Biochemist: The target is the resolvase/invertase-type recombinase catalytic domain-containing protein from Paenibacillus.

Target sequence: MTTNKTKVAIYARVNQEQEGLDKQLNALRAYCEAHGKEIYVEYVEEGVSGISMEGRHSLQRLLEDAEEQEFQELVVWKLNRLARNVLDVMGIIRKLEERNITFRSITENFENSTPIGKFALQVMAAVTELELKQSMAGDQH

Starting minibinder: MKLEEKVALLKSRIREAFDKYGSSDDFFDDFAELIDRLYRFSERNPEDVDRAVDRLIRRLEEALQ

Backbone model:
Amino acid sequence: MTTNKTKVAIYARVNQEQEGLDKQLNALRAYCEAHGKEIYVEYVEEGVSGISMEGRHSLQRLLEDAEEQEFQELVVWKLNRLARNVLDVMGIIRKLEERNITFRSITENFENSTPIGKFALQVMAAVTELELKQSMAGDQH
Amino acid sequence: MKLEEKVALLKSRIREAFDKYGSSDDFFDDFAELIDRLYRFSERNPEDVDRAVDRLIRRLEEALQ
Repeated sequence: MTTNKTKVAIYARVNQEQEGLDKQLNALRAYCEAHGKEIYVEYVEEGVSGISMEGRHSLQRLLEDAEEQEFQELVVWKLNRLARNVLDVMGIIRKLEERNITFRSITENFENSTPIGKFALQVMAAVTELELKQSMAGDQH
Repeated sequence: MKLEEKVALLKSRIREAFDKYGSSDDFFDDFAELIDRLYRFSERNPEDVDRAVDRLIRRLEEALQ
């Protein structure tokens, strides 16, 4: 593929602060432009003040599109924009890696493709494996 | 080395690595909690946890080379 740009998904999430959303999107768009990357879709969620759990529809769509390999990279402002706890963040990043999608957080300078990023995924995998094994402890043998 | 000492060593080495790569303190704290969660599995799976911690220490050292 001699002329294709890397397609990048961006994901932005705010509770109720529109100005914070604009800053995220502007920074993410600037990153893509500076690196010659084509934006596939801007996945945006504006949370409501805890009134509804429905605000994660954009994340669900993002994960569906990732399974279909519609984009090659996901970029977020910070890791906590993707999910509220690190285990959920790493679970999402793991799914992306399984589809050969690179993940980057621009303020934390984190990429799943780096040696430390890969190590982070191995920590999550170890926790998940032991959780599964422990949940199955009543099985036979 | 006792498992508790290996866990402390792992967390210390993770802190050093995250400082080198510019990761935030919040991100390190979340990972320290994951390592503590891993360690708590040793109550029922001590040998599995010991092997996992040894493996993680080795892989972290490889990642820092």

Structural biologist: Every structure and binding effect here is a computational prediction, with no experimental measurement behind it.

Biochemist: The binder's R59, in helix 3, rests against target Q122. Does R59L weaken binding?

Structural biologist: No, predicted binding looks unaffected. Leucine also reaches Q122, so the contact probably needs no positive charge. The starting design remains the incumbent.

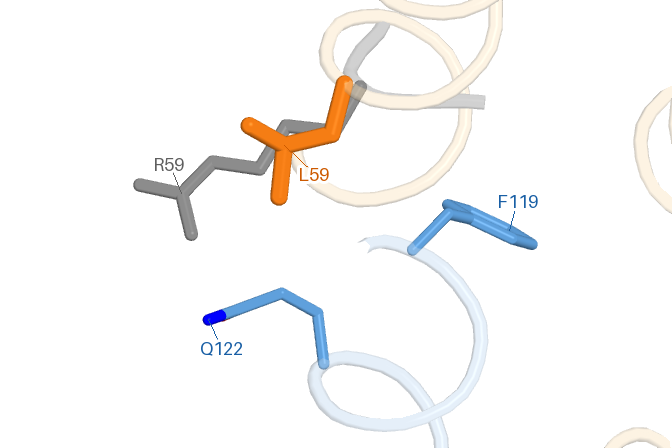
R59L near target F119 and Q122, with the old side chain gray, the new one orange and target residues blue. Throughout, dashed lines are the polar contacts of just the one model drawn; the text follows the consensus of the predictions, so the two can differ.

Biochemist: I'm thinking about S24V+L38F. The binder's loop residue S24 grazes target E108, while L38 in helix 2 meets target A126, V127 and L130. Worth it?

Structural biologist: Probably not; predicted binding falls sharply, and the incumbent stays. The variant has no reliable docked position, so its contacts can't be read. Phenylalanine may crowd the target helix, or valine may strain the loop, but the effects can't be separated.

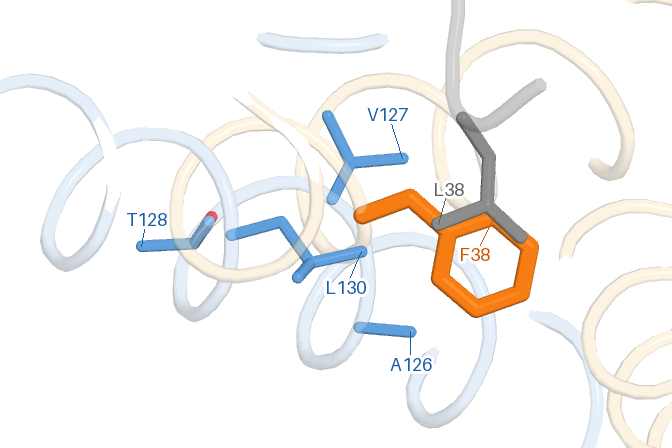
L38F laid onto the earlier design's pose, beside target A126, V127, T128 and L130.

Biochemist: R55 in helix 3 only brushes target A126 and E129. Does R55Q improve or worsen binding?

Structural biologist: Neither; it is predicted to be neutral and isn't kept. Glutamine makes no lasting target contact, which suggests the arginine contributes little.

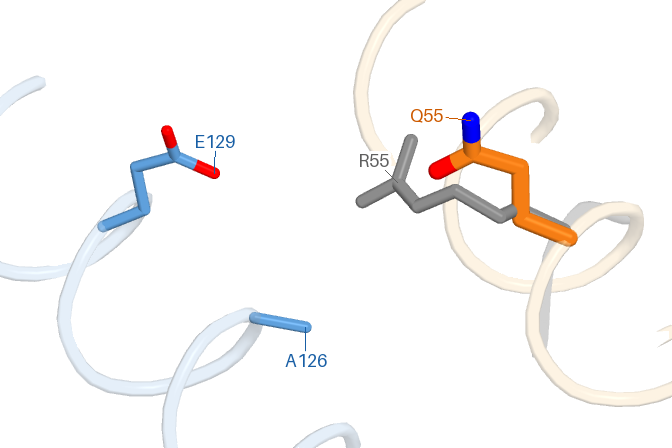
R55Q near target A126 and E129.

Biochemist: Y21 in helix 1 leans on target I116. Is Y21F favourable or unfavourable?

Structural biologist: Neither, in the predictions, so tyrosine stays. Phenylalanine holds the I116 contact and gains a backbone hydrogen bond to target N109. The tyrosine hydroxyl seems dispensable.

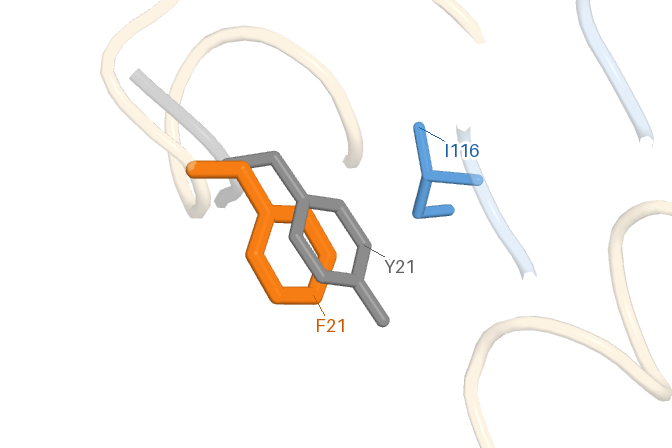
Y21F beside target I116.

Biochemist: F41 in helix 2 covers target V127, L130, E131 and Q134. Would I regret ordering F41L?

Structural biologist: Not really; expected binding is unchanged, as is the incumbent. Leucine retains only L130 and E131. Within the binder, L38 loses target A126 and L130, while D48 picks up L130. An aromatic ring appears unnecessary here.

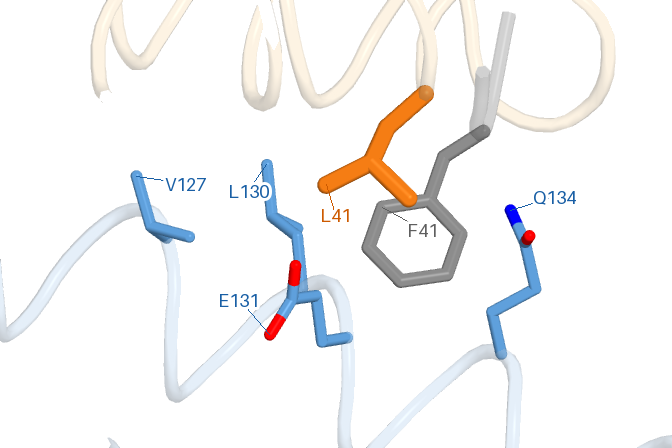
F41L with target V127, L130, E131 and Q134.

Biochemist: Y21 lies against target I116, and A63 in helix 3 against target P115. Verdict on Y21H+A63V?

Structural biologist: Beneficial, as modelled, and this becomes the incumbent. Histidine keeps I116 and forms a backbone hydrogen bond to target N109. Valine spans P115 and I116, and the binder's D48 adds side-chain packing with its salt-bridge partner, target K133.

The same N109 bond appears with Y21F without a benefit, so valine's extra nonpolar coverage is a tempting explanation. Neither change is tested alone, though.

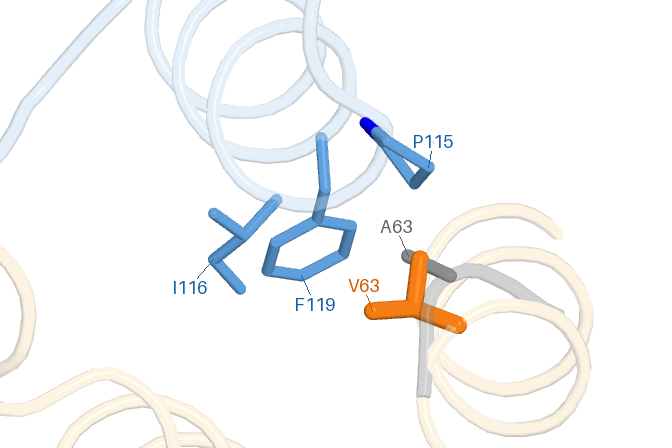
A63V beside target P115, I116 and F119.

Biochemist: In this incumbent, F41 contacts target L130, E131 and Q134, and R44 in the same helix also meets Q134. Does F41L+R44I weaken binding?

Structural biologist: No, computed binding is about level, and the pair isn't adopted. Both new residues retain those partners, and L41 adds a backbone hydrogen bond to Q134. The binder's D26 gains a salt bridge to target K78, but L38 loses A126 and L130, and D48 packs less against K133. Gains and losses may cancel.

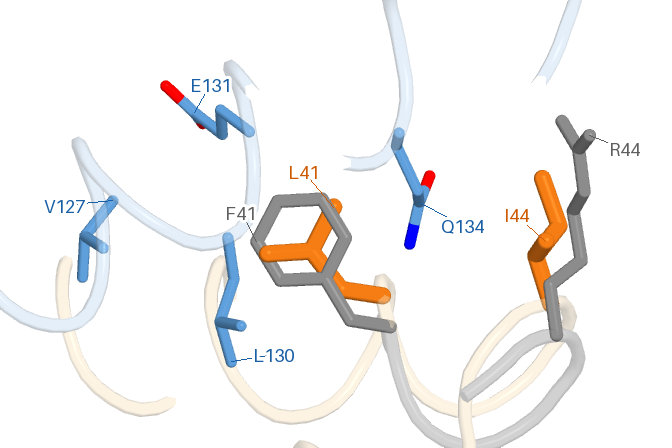
F41L+R44I with target V127, L130, E131 and Q134.

Biochemist: Is S23M+F31I+N45F worth it? S23 and N45 sit in binder loops, S23 just reaching target E108 and N45 skimming L130, K133 and Q134. F31 in helix 2 contacts target A120, V123 and M124.

Structural biologist: Probably, yes. A gain in binding is predicted, and all three changes enter the incumbent. M23 settles against target N109, F110 and I116, and F45 against L130, K133 and Q134. I31 keeps A120 and V123 but gives up M124, which the binder's F27 and L34 now reach; F27 also gains A120. Meanwhile L38 loses V127 and R44 loses Q134.

Replacing small polar loop residues with larger hydrophobic ones plausibly buries more surface at both ends of the interface, but the credit belongs to the set.

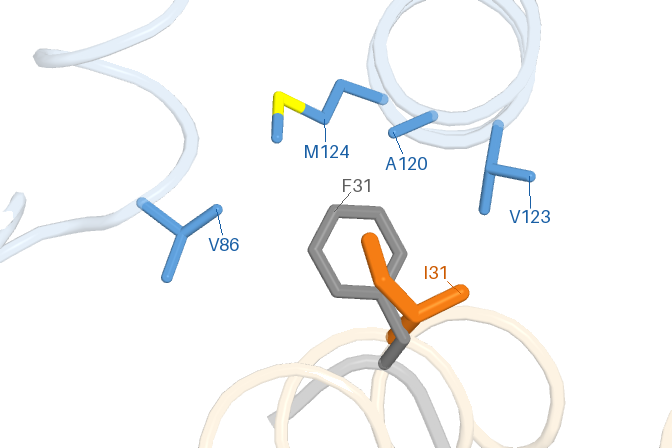
F31I among target V86, A120, V123 and M124.

Biochemist: H21 touches target I116, and L60 in helix 3 touches target F119. Can you tell me whether H21N+L60V improves or worsens binding to the target?

Structural biologist: Neither; it looks neutral in the prediction, so the incumbent holds. Both smaller residues keep their partners. The binder's R59 gains F119, while F27 loses M124. Neither position seems to need its full bulk.

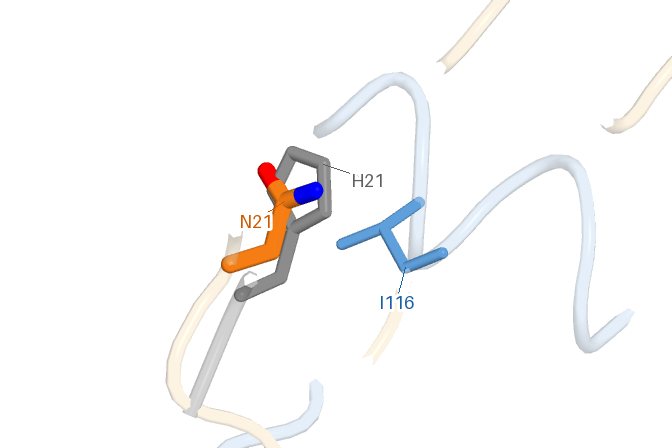
H21N beside target I116.

Biochemist: L38 now meets target A126 and L130, while R55 hardly reaches A126 and E129. Would you call L38V+R55Q favourable or unfavourable?

Structural biologist: Neither; no change is expected, and it isn't carried forward. Valine contacts A126, V127 and L130, the binder's V49 also reaches L130, and Q55 again finds no stable partner. A compact aliphatic residue seems sufficient at 38.

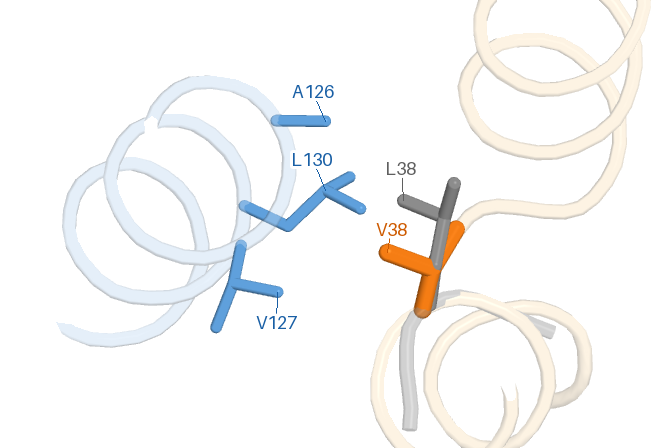
L38V with target A126, V127 and L130.

Biochemist: F18 in helix 1 contacts target I116, and I31 contacts A120 and V123. D48 in helix 3 touches target L130 and forms a salt bridge with K133. Is F18L+I31A+D48K something I'd regret ordering?

Structural biologist: Probably; predicted binding gets much worse, so the incumbent stands. L18 still reaches I116, but A31 has no dependable target contact, and the binder's F27 and L34 both lose M124. K48 lies against L130 and K133, putting two positive charges together where opposite ones had paired. Repulsion and a gap in the hydrophobic centre are both plausible causes, though neither is isolated.

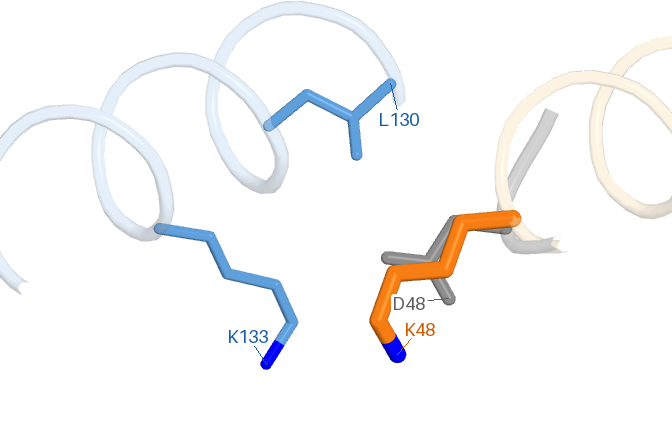
D48K beside target L130 and K133.

Biochemist: L34 in helix 2 covers target V123, M124 and V127. F41 meets L130, E131 and Q134, and D48 touches L130 and pairs with K133. Your verdict on L34P+F41I+D48F?

Structural biologist: Strongly detrimental in the predictions, and it is dropped. P34 retains only V127, and I41 loses E131. F48 touches E129, L130 and K133 but cannot form the salt bridge. New contacts from the binder's L38 to V127 and V49 to L130 don't rescue it.

Proline lacks the backbone NH that a helix needs, so it may distort helix 2. This design also shares the loss of D48 with the previous one, which is suggestive without proving its role.

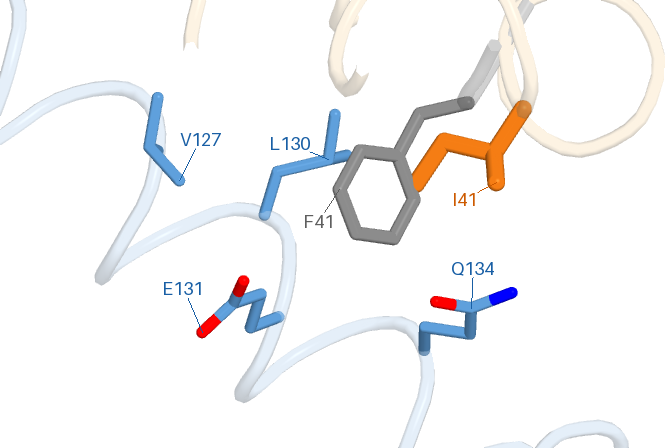
F41I with target V127, L130, E131 and Q134.

Biochemist: L60 sits against target F119. Does L60A weaken binding?

Structural biologist: No, modelled binding looks unaffected, and leucine stays. Even alanine touches F119. The binder's R59 moves onto that ring, as in the L60V design, perhaps compensating, while I31 loses A120.

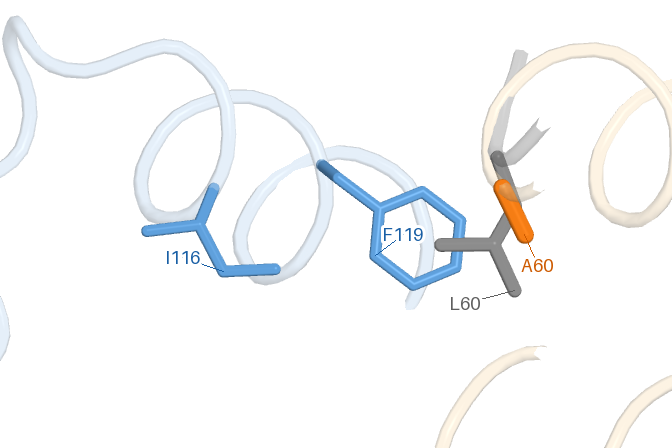
L60A near target I116 and F119.

Biochemist: I31 contacts target A120 and V123, and L38 contacts A126 and L130. Is I31W+L38I worth trying?

Structural biologist: Not for binding; no change is expected, so the incumbent remains. Tryptophan extends to target L79 and M124, keeps A120 and V123, and hydrogen-bonds to the A120 backbone. I38 meets V127 and L130. The binder's H21 gains a backbone hydrogen bond to N109, and V49 reaches L130.

However, F27 loses A120 and M124, and L34 loses M124. The large ring may mostly take over surface that its neighbours already cover.

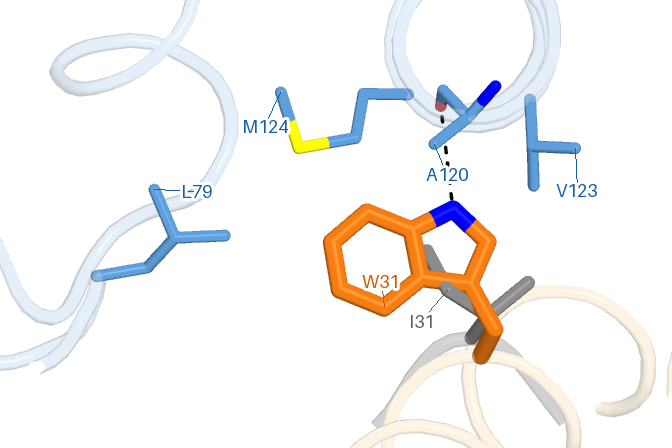
I31W among target L79, A120, V123 and M124.

Biochemist: The binder's loop residue G22 makes a backbone hydrogen bond to target N109. L34 contacts V123, M124 and V127, and F41 contacts L130, E131 and Q134. Does G22Y+L34W+F41V improve or worsen binding?

Structural biologist: Neither; it is computed to be neutral and isn't kept. Y22 loses the hydrogen bond and only grazes N109. W34 trades V127 for V86, and V41 keeps the same partners. The binder's R44 gains a salt bridge to target D139 and F45 reaches A137, but F27 loses M124, and I31 and I35 lose V123. Again, added bulk seems to redistribute contacts.

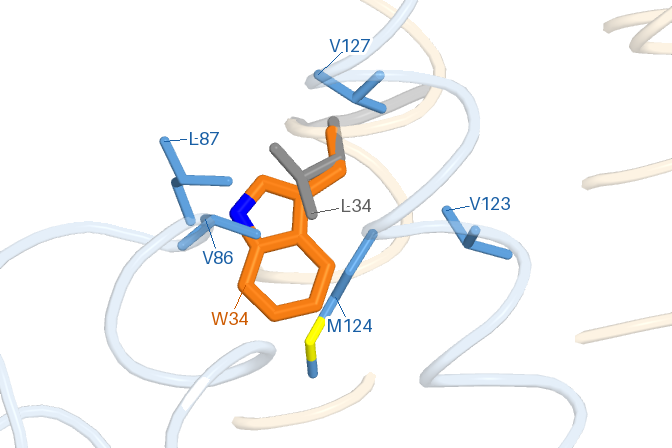
L34W among target V86, L87, V123, M124 and V127.

Biochemist: F41 still contacts target L130, E131 and Q134. Is F41L alone favourable or unfavourable in this incumbent?

Structural biologist: Favourable, according to the prediction, and it is adopted. Leucine keeps L130 and E131 and releases Q134, while the binder's L38 shifts from L130 to V127. The contacts don't clearly explain the gain.

The same change is neutral in the starting design, and also alongside R44I, so context seems to matter. Perhaps the smaller residue fits better now that F45 covers Q134.

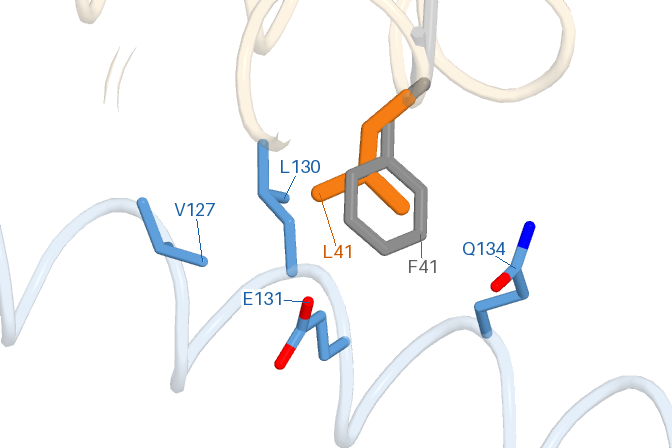
F41L beside target V127, L130, E131 and Q134.

Biochemist: Which design comes out best overall?

Structural biologist: That last one, carrying Y21H+S23M+F31I+F41L+N45F+A63V. It is predicted to bind far better than the starting design, with a confidently modelled interface.

Final sequence: MKLEEKVALLKSRIREAFDKHGMSDDFFDDIAELIDRLYRLSERFPEDVDRAVDRLIRRLEEVLQ

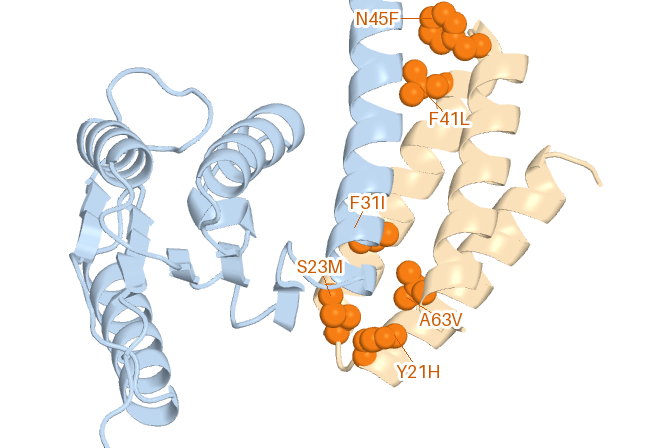
The whole final complex, with the target pale blue, the binder pale orange and side chains that differ from the start as orange spheres.

Biochemist: So what does this target want from a binder?

Structural biologist: The predictions favour hydrophobic coverage along the target's helical stretch from P115 to Q134. Binder F27, I31, L34, I35 and L38 form the centre, around target A120, V123, M124 and V127. Binder I14, L56 and L60 meet F119, while F18, H21, M23 and V63 surround I116.

They favour substantial nonpolar residues at loop positions 23 and 45 and valine at 63, though each arrives with other changes. Leucine is preferred to phenylalanine at 41 in the final context. The best design also retains salt bridges from binder D48 to target K133 and from R37 to E131. Positions 21, 55, 59 and 60 look tolerant of the substitutions tried, and designs with tryptophan at 31 or 34 show no net gain.

The features to avoid come only from combined changes, so each is a suspect: proline within helix 2, alanine at 31, replacing the acid at 48, especially with a positive charge, and phenylalanine at 38 together with valine at 24.